Substitutions in a minibinder against a Bacteroidota GRAM domain-containing protein

Target sequence: MNKYLEQLLEIEIIAKSEPASMLHADNKRCNGRLILSGKRLLFICNGNENPEIDIDLDTINALAHESQFVDHNILTINYLQYETARFTVIDYDSWEIAIEHQRMTPHISAPSFLN

Starting binder, 68 residues: QLREVGEFEIDSQEEAREFTRALLRAIDSGELPDDTGFYVYQPSDSGTPYRLRFTARAAPVVERRKNQ

This is the structural model for those sequences.
């Protein structure tokens, strides 16, 4: 198993995990796995040991469903002040529901202490 | 095709962590297909059992245009 995932799984509960593709500017893309916990959304390209992206759920400003050409299920995430990430997923609606659930009710990843 | 092929009830947060860890290991080892997906949630407010669903690859196309 990916060493980064091994360490994460010691402390975080995975709420959703599916194959996906990350879309970069310039039509580059990598196939990999999109993984949601109660704290973060991360994407790991196949064969890589480090995540391509690690998005803190608390920094997400908006989710958008996009369609472009042959890609009808693009999950677009605006996060931080000016960052955007795009993924081709199997079903946009299922990912939106899962992410929104974690952001609104973080029962799966609730910390053991108050901050 | 995205499908719910099974659903499991999980009694605690610790068991959810252990089960999802085991699923990811099984995918990595080839015991489960590498296109295996899963989703874990609590059906009601806090303190209720967790449920885990497998999501099959390749969703049916019936409701893919929901968000306009």
């Amino acid at each position: 198993m990916n060493k980064y995932l091994e360490q994460l799984l010691e402390i975080e509960i995975i709420a959703k995990s599916e194959p996906a593709s990350m879309l970069h500017a310039d039509n580059k893309r990598c196939n990999g796995r999109l993984i949601l916990s109660g704290k973060r959304l991360l994407f790991i390209c196949n064969g890589n040991e480090n995540p391509e992206i690690d998005i803190d759920l608390d920094t997400i400003n908006a989710l958008a469903h996009e369609s472009q050409f042959v890609d009808h299920n693009i999950l677009t995430i605006n996060y931080l002040q000016y960052e955007t990430a795009r993924f081709t997923v199997i079903d946009y609606d299922s990912w939106e529901i899962a992410i929104e659930h974690q952001r609104m009710t973080p029962h799966i990843s609730a910390p053991s202490f108050l901050n | 095709q995205l499908r719910e092929v099974g659903e499991f009830e999980i009694d605690s947060q610790e068991e959810a962590r252990e089960f999802t860890r085991a699923l990811l290991r099984a995918i990595d080892s080839g015991e489960l297909p590498d296109d295996t997906g899963f989703y874990v949630y609590q059906p009601s407010d806090s303190g209720t059992p967790y449920r885990l669903r497998f999501t099959a690859r390749a969703a049916p196309v019936v409701e893919r245009r929901k968000n306009q």

The site on this GRAM domain-containing protein had two main parts. The binder's first helix lay against target M1, E6, L9, E10 and I13, while its second strand paired with the target strand at A15 to S17. The binder loop between them made backbone hydrogen bonds to target R33.

All structures and outcomes here came from computational prediction, not measurement. Each design was built on and compared with the best one so far, called the reference.

1. After R64W, the binder was predicted to hold the target about as tightly as the starting design, which remained the reference. Position 64 sat in the binder's second helix, where neither arginine nor tryptophan made steady contact with the target.

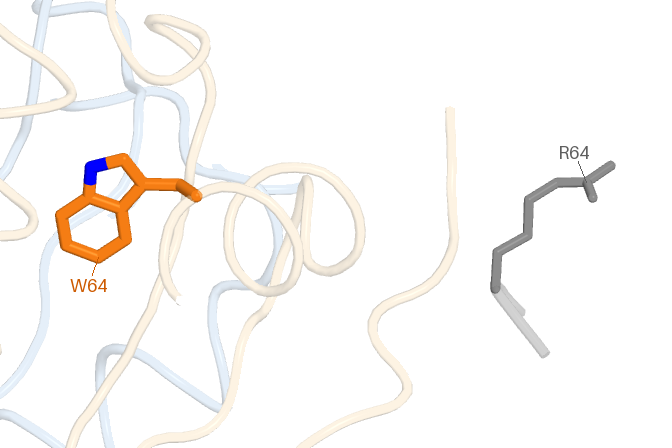
R64W with the old binder laid onto the new pose, the old side chain gray and the new one orange; target residues, blue in close-ups, are too distant to be drawn. Here and below, any dashes link polar atoms that lie close in one sampled model; the text counts only contacts that most of the models share.

2. The R25T substitution boosted predicted affinity and became the reference. In the first helix, binder R25 had packed on target M1 and formed a salt bridge with E6. Threonine kept only the M1 contact, and binder L24 gained one with target L5. An exposed salt bridge is often worth little, and the shorter side chain may have let the helix settle against this hydrophobic patch.

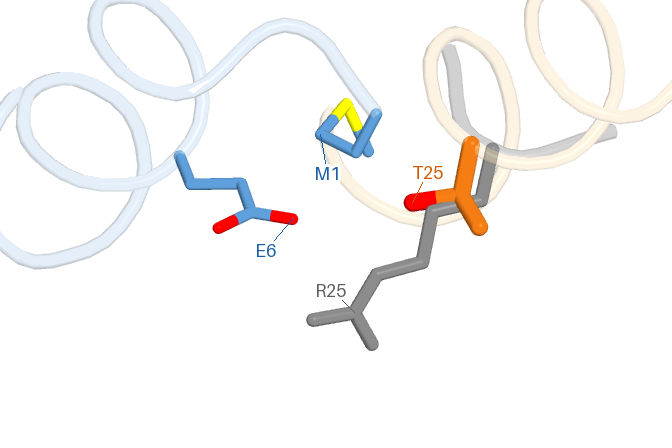
R25T with target M1 and E6.

3. In the G37S variant, predicted recognition of the target was poorer than in the reference, so it was set aside. Binder G37, in the pairing strand, had only grazed target S17, E18, P19 and R33. Serine packed on E18 and binder R17 reached target E10, but binder T55 lost its hydrogen bond to E18, possibly a poor trade.

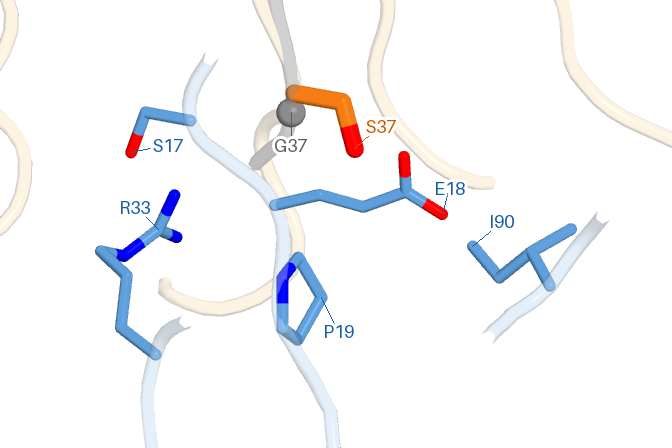
G37S with target S17, E18, P19, R33 and I90.

4. In silico, the affinity of D28E declined relative to the reference, and aspartate stayed. Binder D28 had packed on target M1 and hydrogen-bonded to its backbone. Glutamate kept the packing but bonded to the backbone of target N2 instead. The shorter, less flexible acid probably suited the target's N-terminus better.

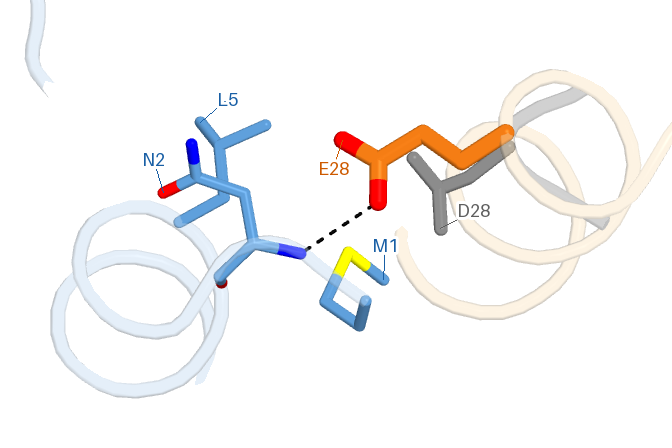
D28E with target M1, N2 and L5.

5. After Q13D/T20A/G37S, the binder was predicted to hold the target more tightly, and all three were carried forward. In the first helix, binder Q13 had touched target I13 and hydrogen-bonded to the H107 backbone. Aspartate kept I13, packed on target F113 and bonded to that residue's backbone instead. Binder A20 packed on target I14 as threonine had, and S37 again met target E18. Binder L24 gained target M1 but lost L5 and L9, while binder I27 drew back from target R33. The F113 contact was a plausible source of the gain, though no substitution could be credited alone. G37S had hurt by itself, so either its partners outweighed it or its effect depended on them.

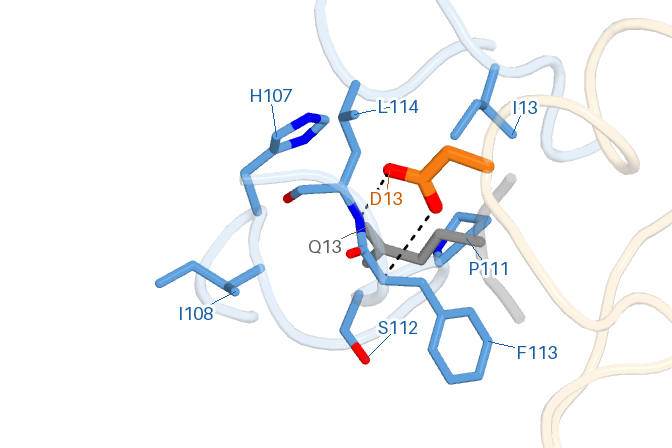
Q13D with nearby target residues including I13, H107 and F113.

6. The I27S/D28Y/D35I substitutions severely compromised predicted affinity and were dropped. Binder position 27 grazed target R33 before and after, and loop position 35 lost its faint touch on target P19. Tyrosine at 28 packed on target M1, L5 and R33, where aspartate had by now only brushed M1 and N2. The pose shifted: binder L24 and Y39 gained contacts, but binder D13, A16 and R17 lost target F113, I13 and I11, respectively. Bulk at one end of the helix may have pried the other end loose.

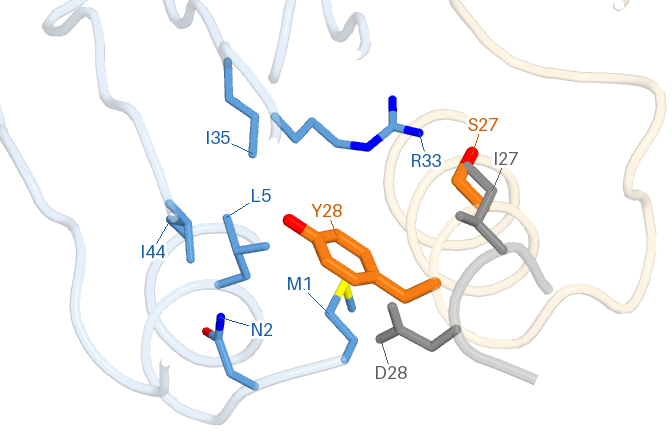
D28Y and I27S with target residues including M1, L5 and R33.

7. In the R17N/A20K/I27F variant, modelled recognition was far poorer, and the reference stood. Binder R17 had lain across target I11, E12 and I13, A20 on I14, and I27 just within reach of R33. No reliable pose emerged, so the new contacts were unknown. Losing the arginine's reach or forcing a charged lysine against I14 could each have contributed.

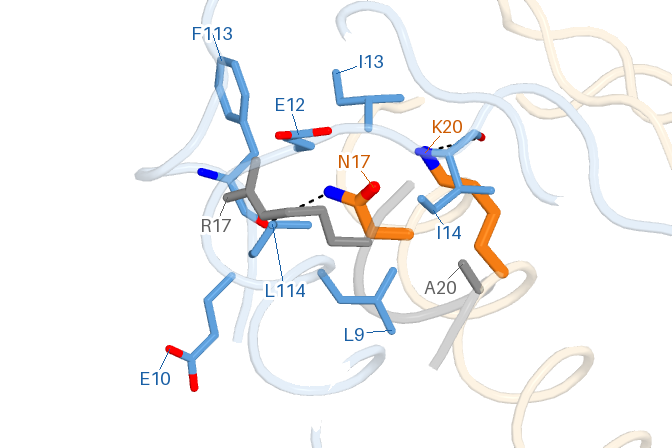
R17N and A20K with target residues including E12, I13 and I14.

8. In silico, the affinity of R17A/L24Y/D28S fell far below the reference, and it was discarded. Alanine removed most of the side chain that had covered target I11 to I13, while the two substitutions facing target M1 added a large polar ring and removed an acid. The complex could not be placed with confidence, leaving the cause unresolved.

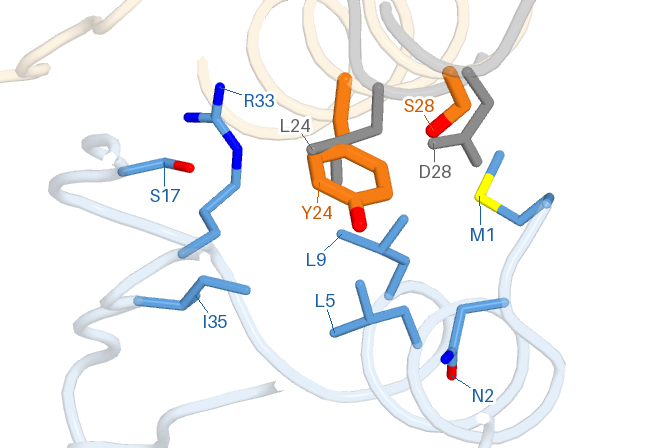
L24Y and D28S with target residues including M1, N2, L5 and L9.

9. After D11M/D34H/V40W, the predicted hold was far looser, and none was kept. Binder D11 had made no steady contact, whereas D34 and V40 had used their backbones to bond to target R33 and A15. There was no trustworthy pose to inspect. Side-chain changes can preserve such bonds, but tryptophan may have been too bulky for the strands to pair.

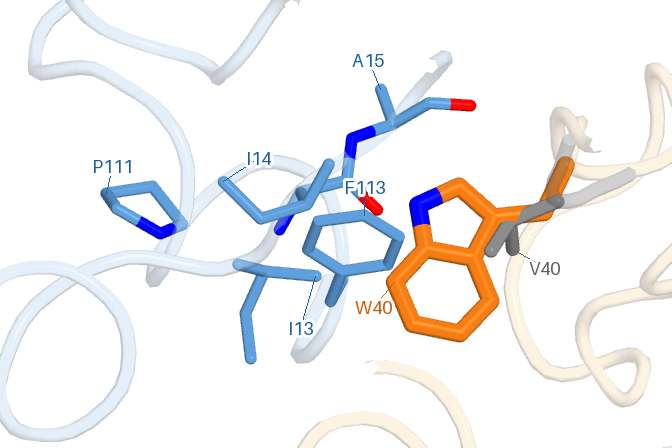
V40W with target residues including I14, A15 and F113.

10. The R17Q/R21M/I27V substitutions sharply reduced predicted affinity, leaving the reference in place. Binder Q17 left the arginine's position over target I11 to I13, packing on L9 and E10 and bonding to their backbones. Methionine at 21 covered target M1 and L9 as arginine had, and valine at 27 still only skimmed R33. Binder L24 gained target L5, but A20 lost I14. The clearest change in side-chain contacts was at 17.

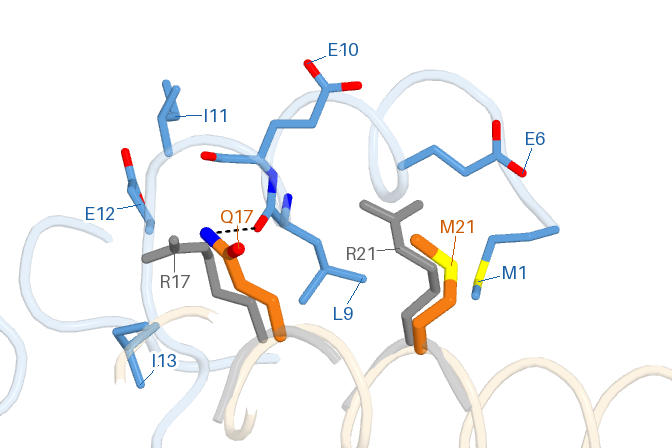
R17Q and R21M with target residues including M1, L9, E10 and I13.

11. In the R17Q variant, predicted recognition was far poorer than in the reference, so arginine stayed. Glutamine again turned toward target L9 and E10. Binder R21 and L24 gained contacts around target L5 and L9, but binder D13 lost target F113 and A16 lost I13. This substitution was thus enough for a large loss, despite new hydrogen bonds. Arginine's long side chain, with its positive charge near target E12, probably held this end of the helix in place, which would also fit designs 7, 8 and 10.

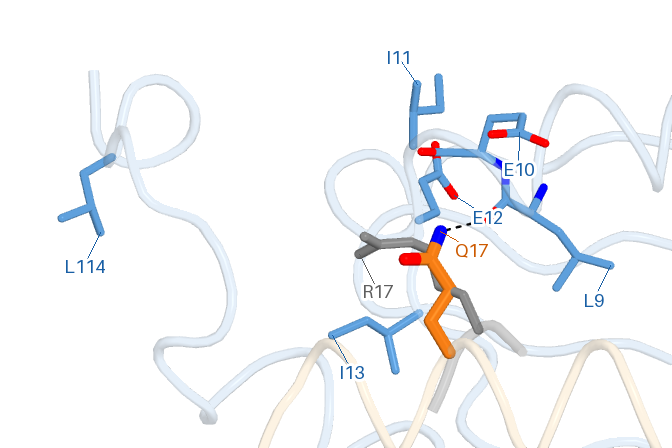
R17Q with target L9, E10, I11, E12, I13 and L114.

12. In silico, the affinity of L24N/T25K/I27L dropped far below the reference, and it went no further. Binder L24 had packed on target M1, while T25 and I27 had lightly touched M1 and R33. No dependable pose was found. A polar asparagine facing a hydrophobic patch was one suspect, and the return of a long basic residue at 25 was another.

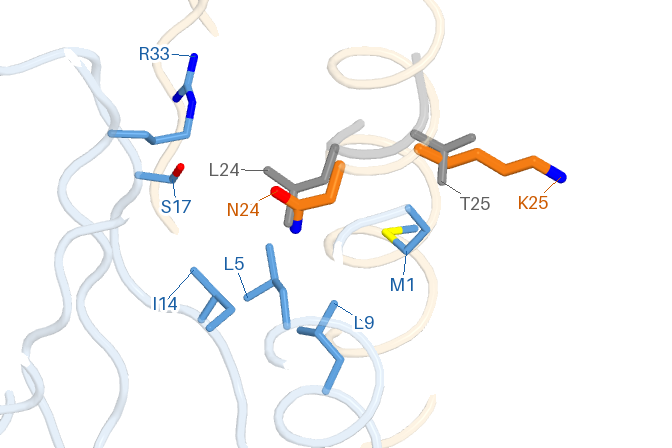
L24N and T25K with target residues including M1, L5, L9 and R33.

13. After K66L, the binder was predicted to hold the target more tightly, making this the new reference. Neither lysine nor leucine at this second-helix position touched the target steadily, so the contacts did not explain the gain.

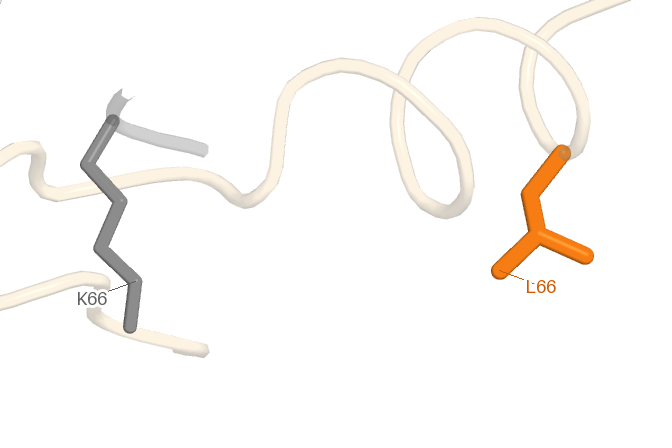
K66L with the old binder laid onto the new pose and no target residue near enough to draw.

14. The R57K substitution left predicted affinity about the same and was not adopted. Both basic side chains barely reached target I90 from a binder loop, consistent with a peripheral position.

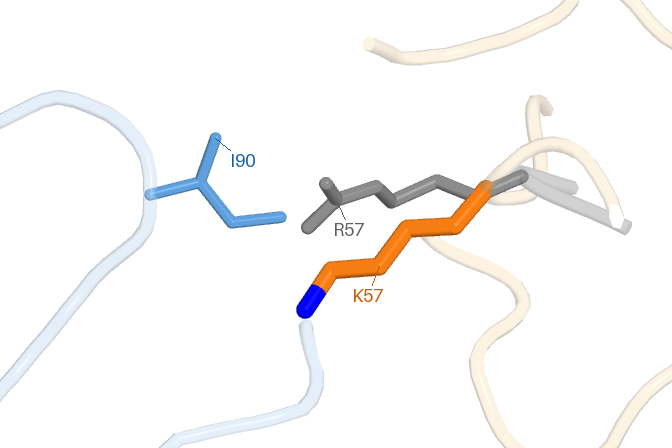
R57K with target I90.

15. In the V40L variant, modelled recognition roughly equalled the reference, which kept valine. Leucine preserved the backbone pairing with target A15 and the packing on F113, but lost valine's packing on A15. The position appeared to tolerate a modestly larger aliphatic residue.

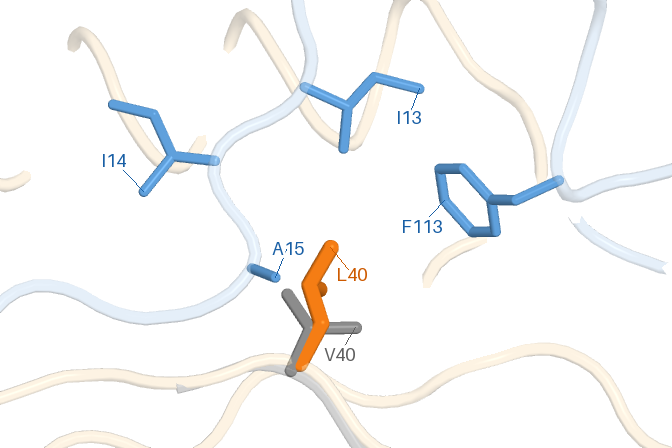
V40L with target I13, I14, A15 and F113.

16. In silico, the affinity of L24F was on par with the reference, so leucine stayed. Binder L24 had packed only on target M1, whereas phenylalanine also reached L5, L9, S17 and I35. The patch evidently had room for a ring, so size alone at 24 was an unlikely explanation for design 8, but the wider contact brought no clear benefit.

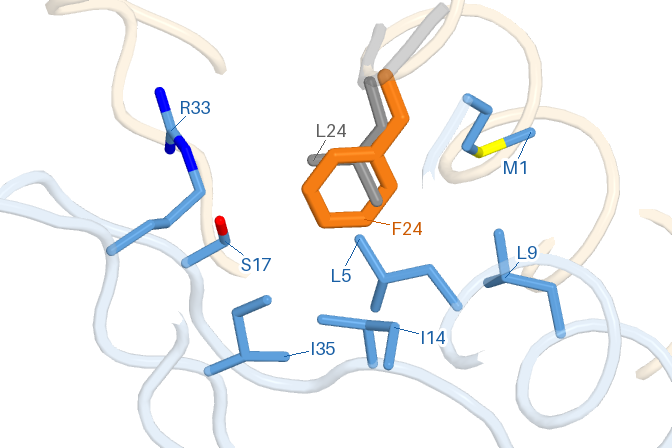
L24F with target residues including M1, L5, L9, S17 and I35.

The best overall was design 13, carrying Q13D/T20A/R25T/G37S/K66L. It had a confidently modelled interface and was predicted to bind far better than the start.

Final binder: QLREVGEFEIDSDEEAREFARALLTAIDSGELPDDTSFYVYQPSDSGTPYRLRFTARAAPVVERRLNQ

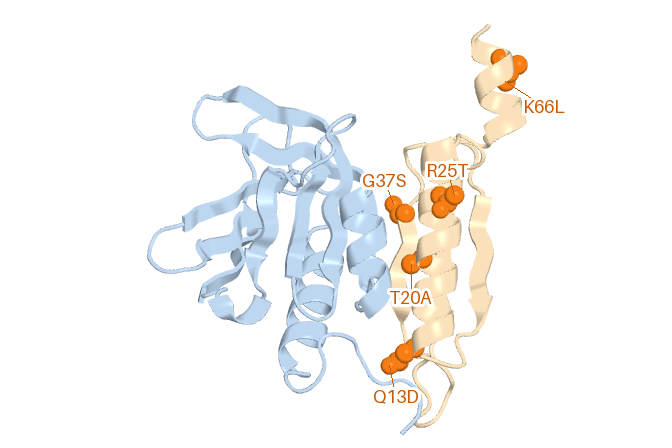
The whole final complex, with the target pale blue, the binder pale orange and side chains that differ from the start as orange spheres.

For this target, the predictions favor a helix held against I11 to I14, beside a strand whose backbone pairs with A15 and S17. Arginine at binder 17 had the clearest support. Nearby, the best design placed D13 against target I13 and F113 and a small alanine at 20 against I14, although those two were only tested together with G37S. Binder I10, V40 and Y50 also packed on target F113.

Toward target M1, the predictions favor a hydrophobic leucine or phenylalanine at binder 24, threonine over arginine at 25, and aspartate over glutamate at 28. On the strand, they support valine or leucine at 40, with F38 on target I14 and Y39 on target K16, both untested, and the backbones of binder 34 and 36 bonded to target R33. They argue against shortening R17 and, less firmly, against bulky residues at 20, 28 or 40 and a polar one at 24. Extra contacts around target L5 and L9 did not make up for losing those at I13, I14 or F113.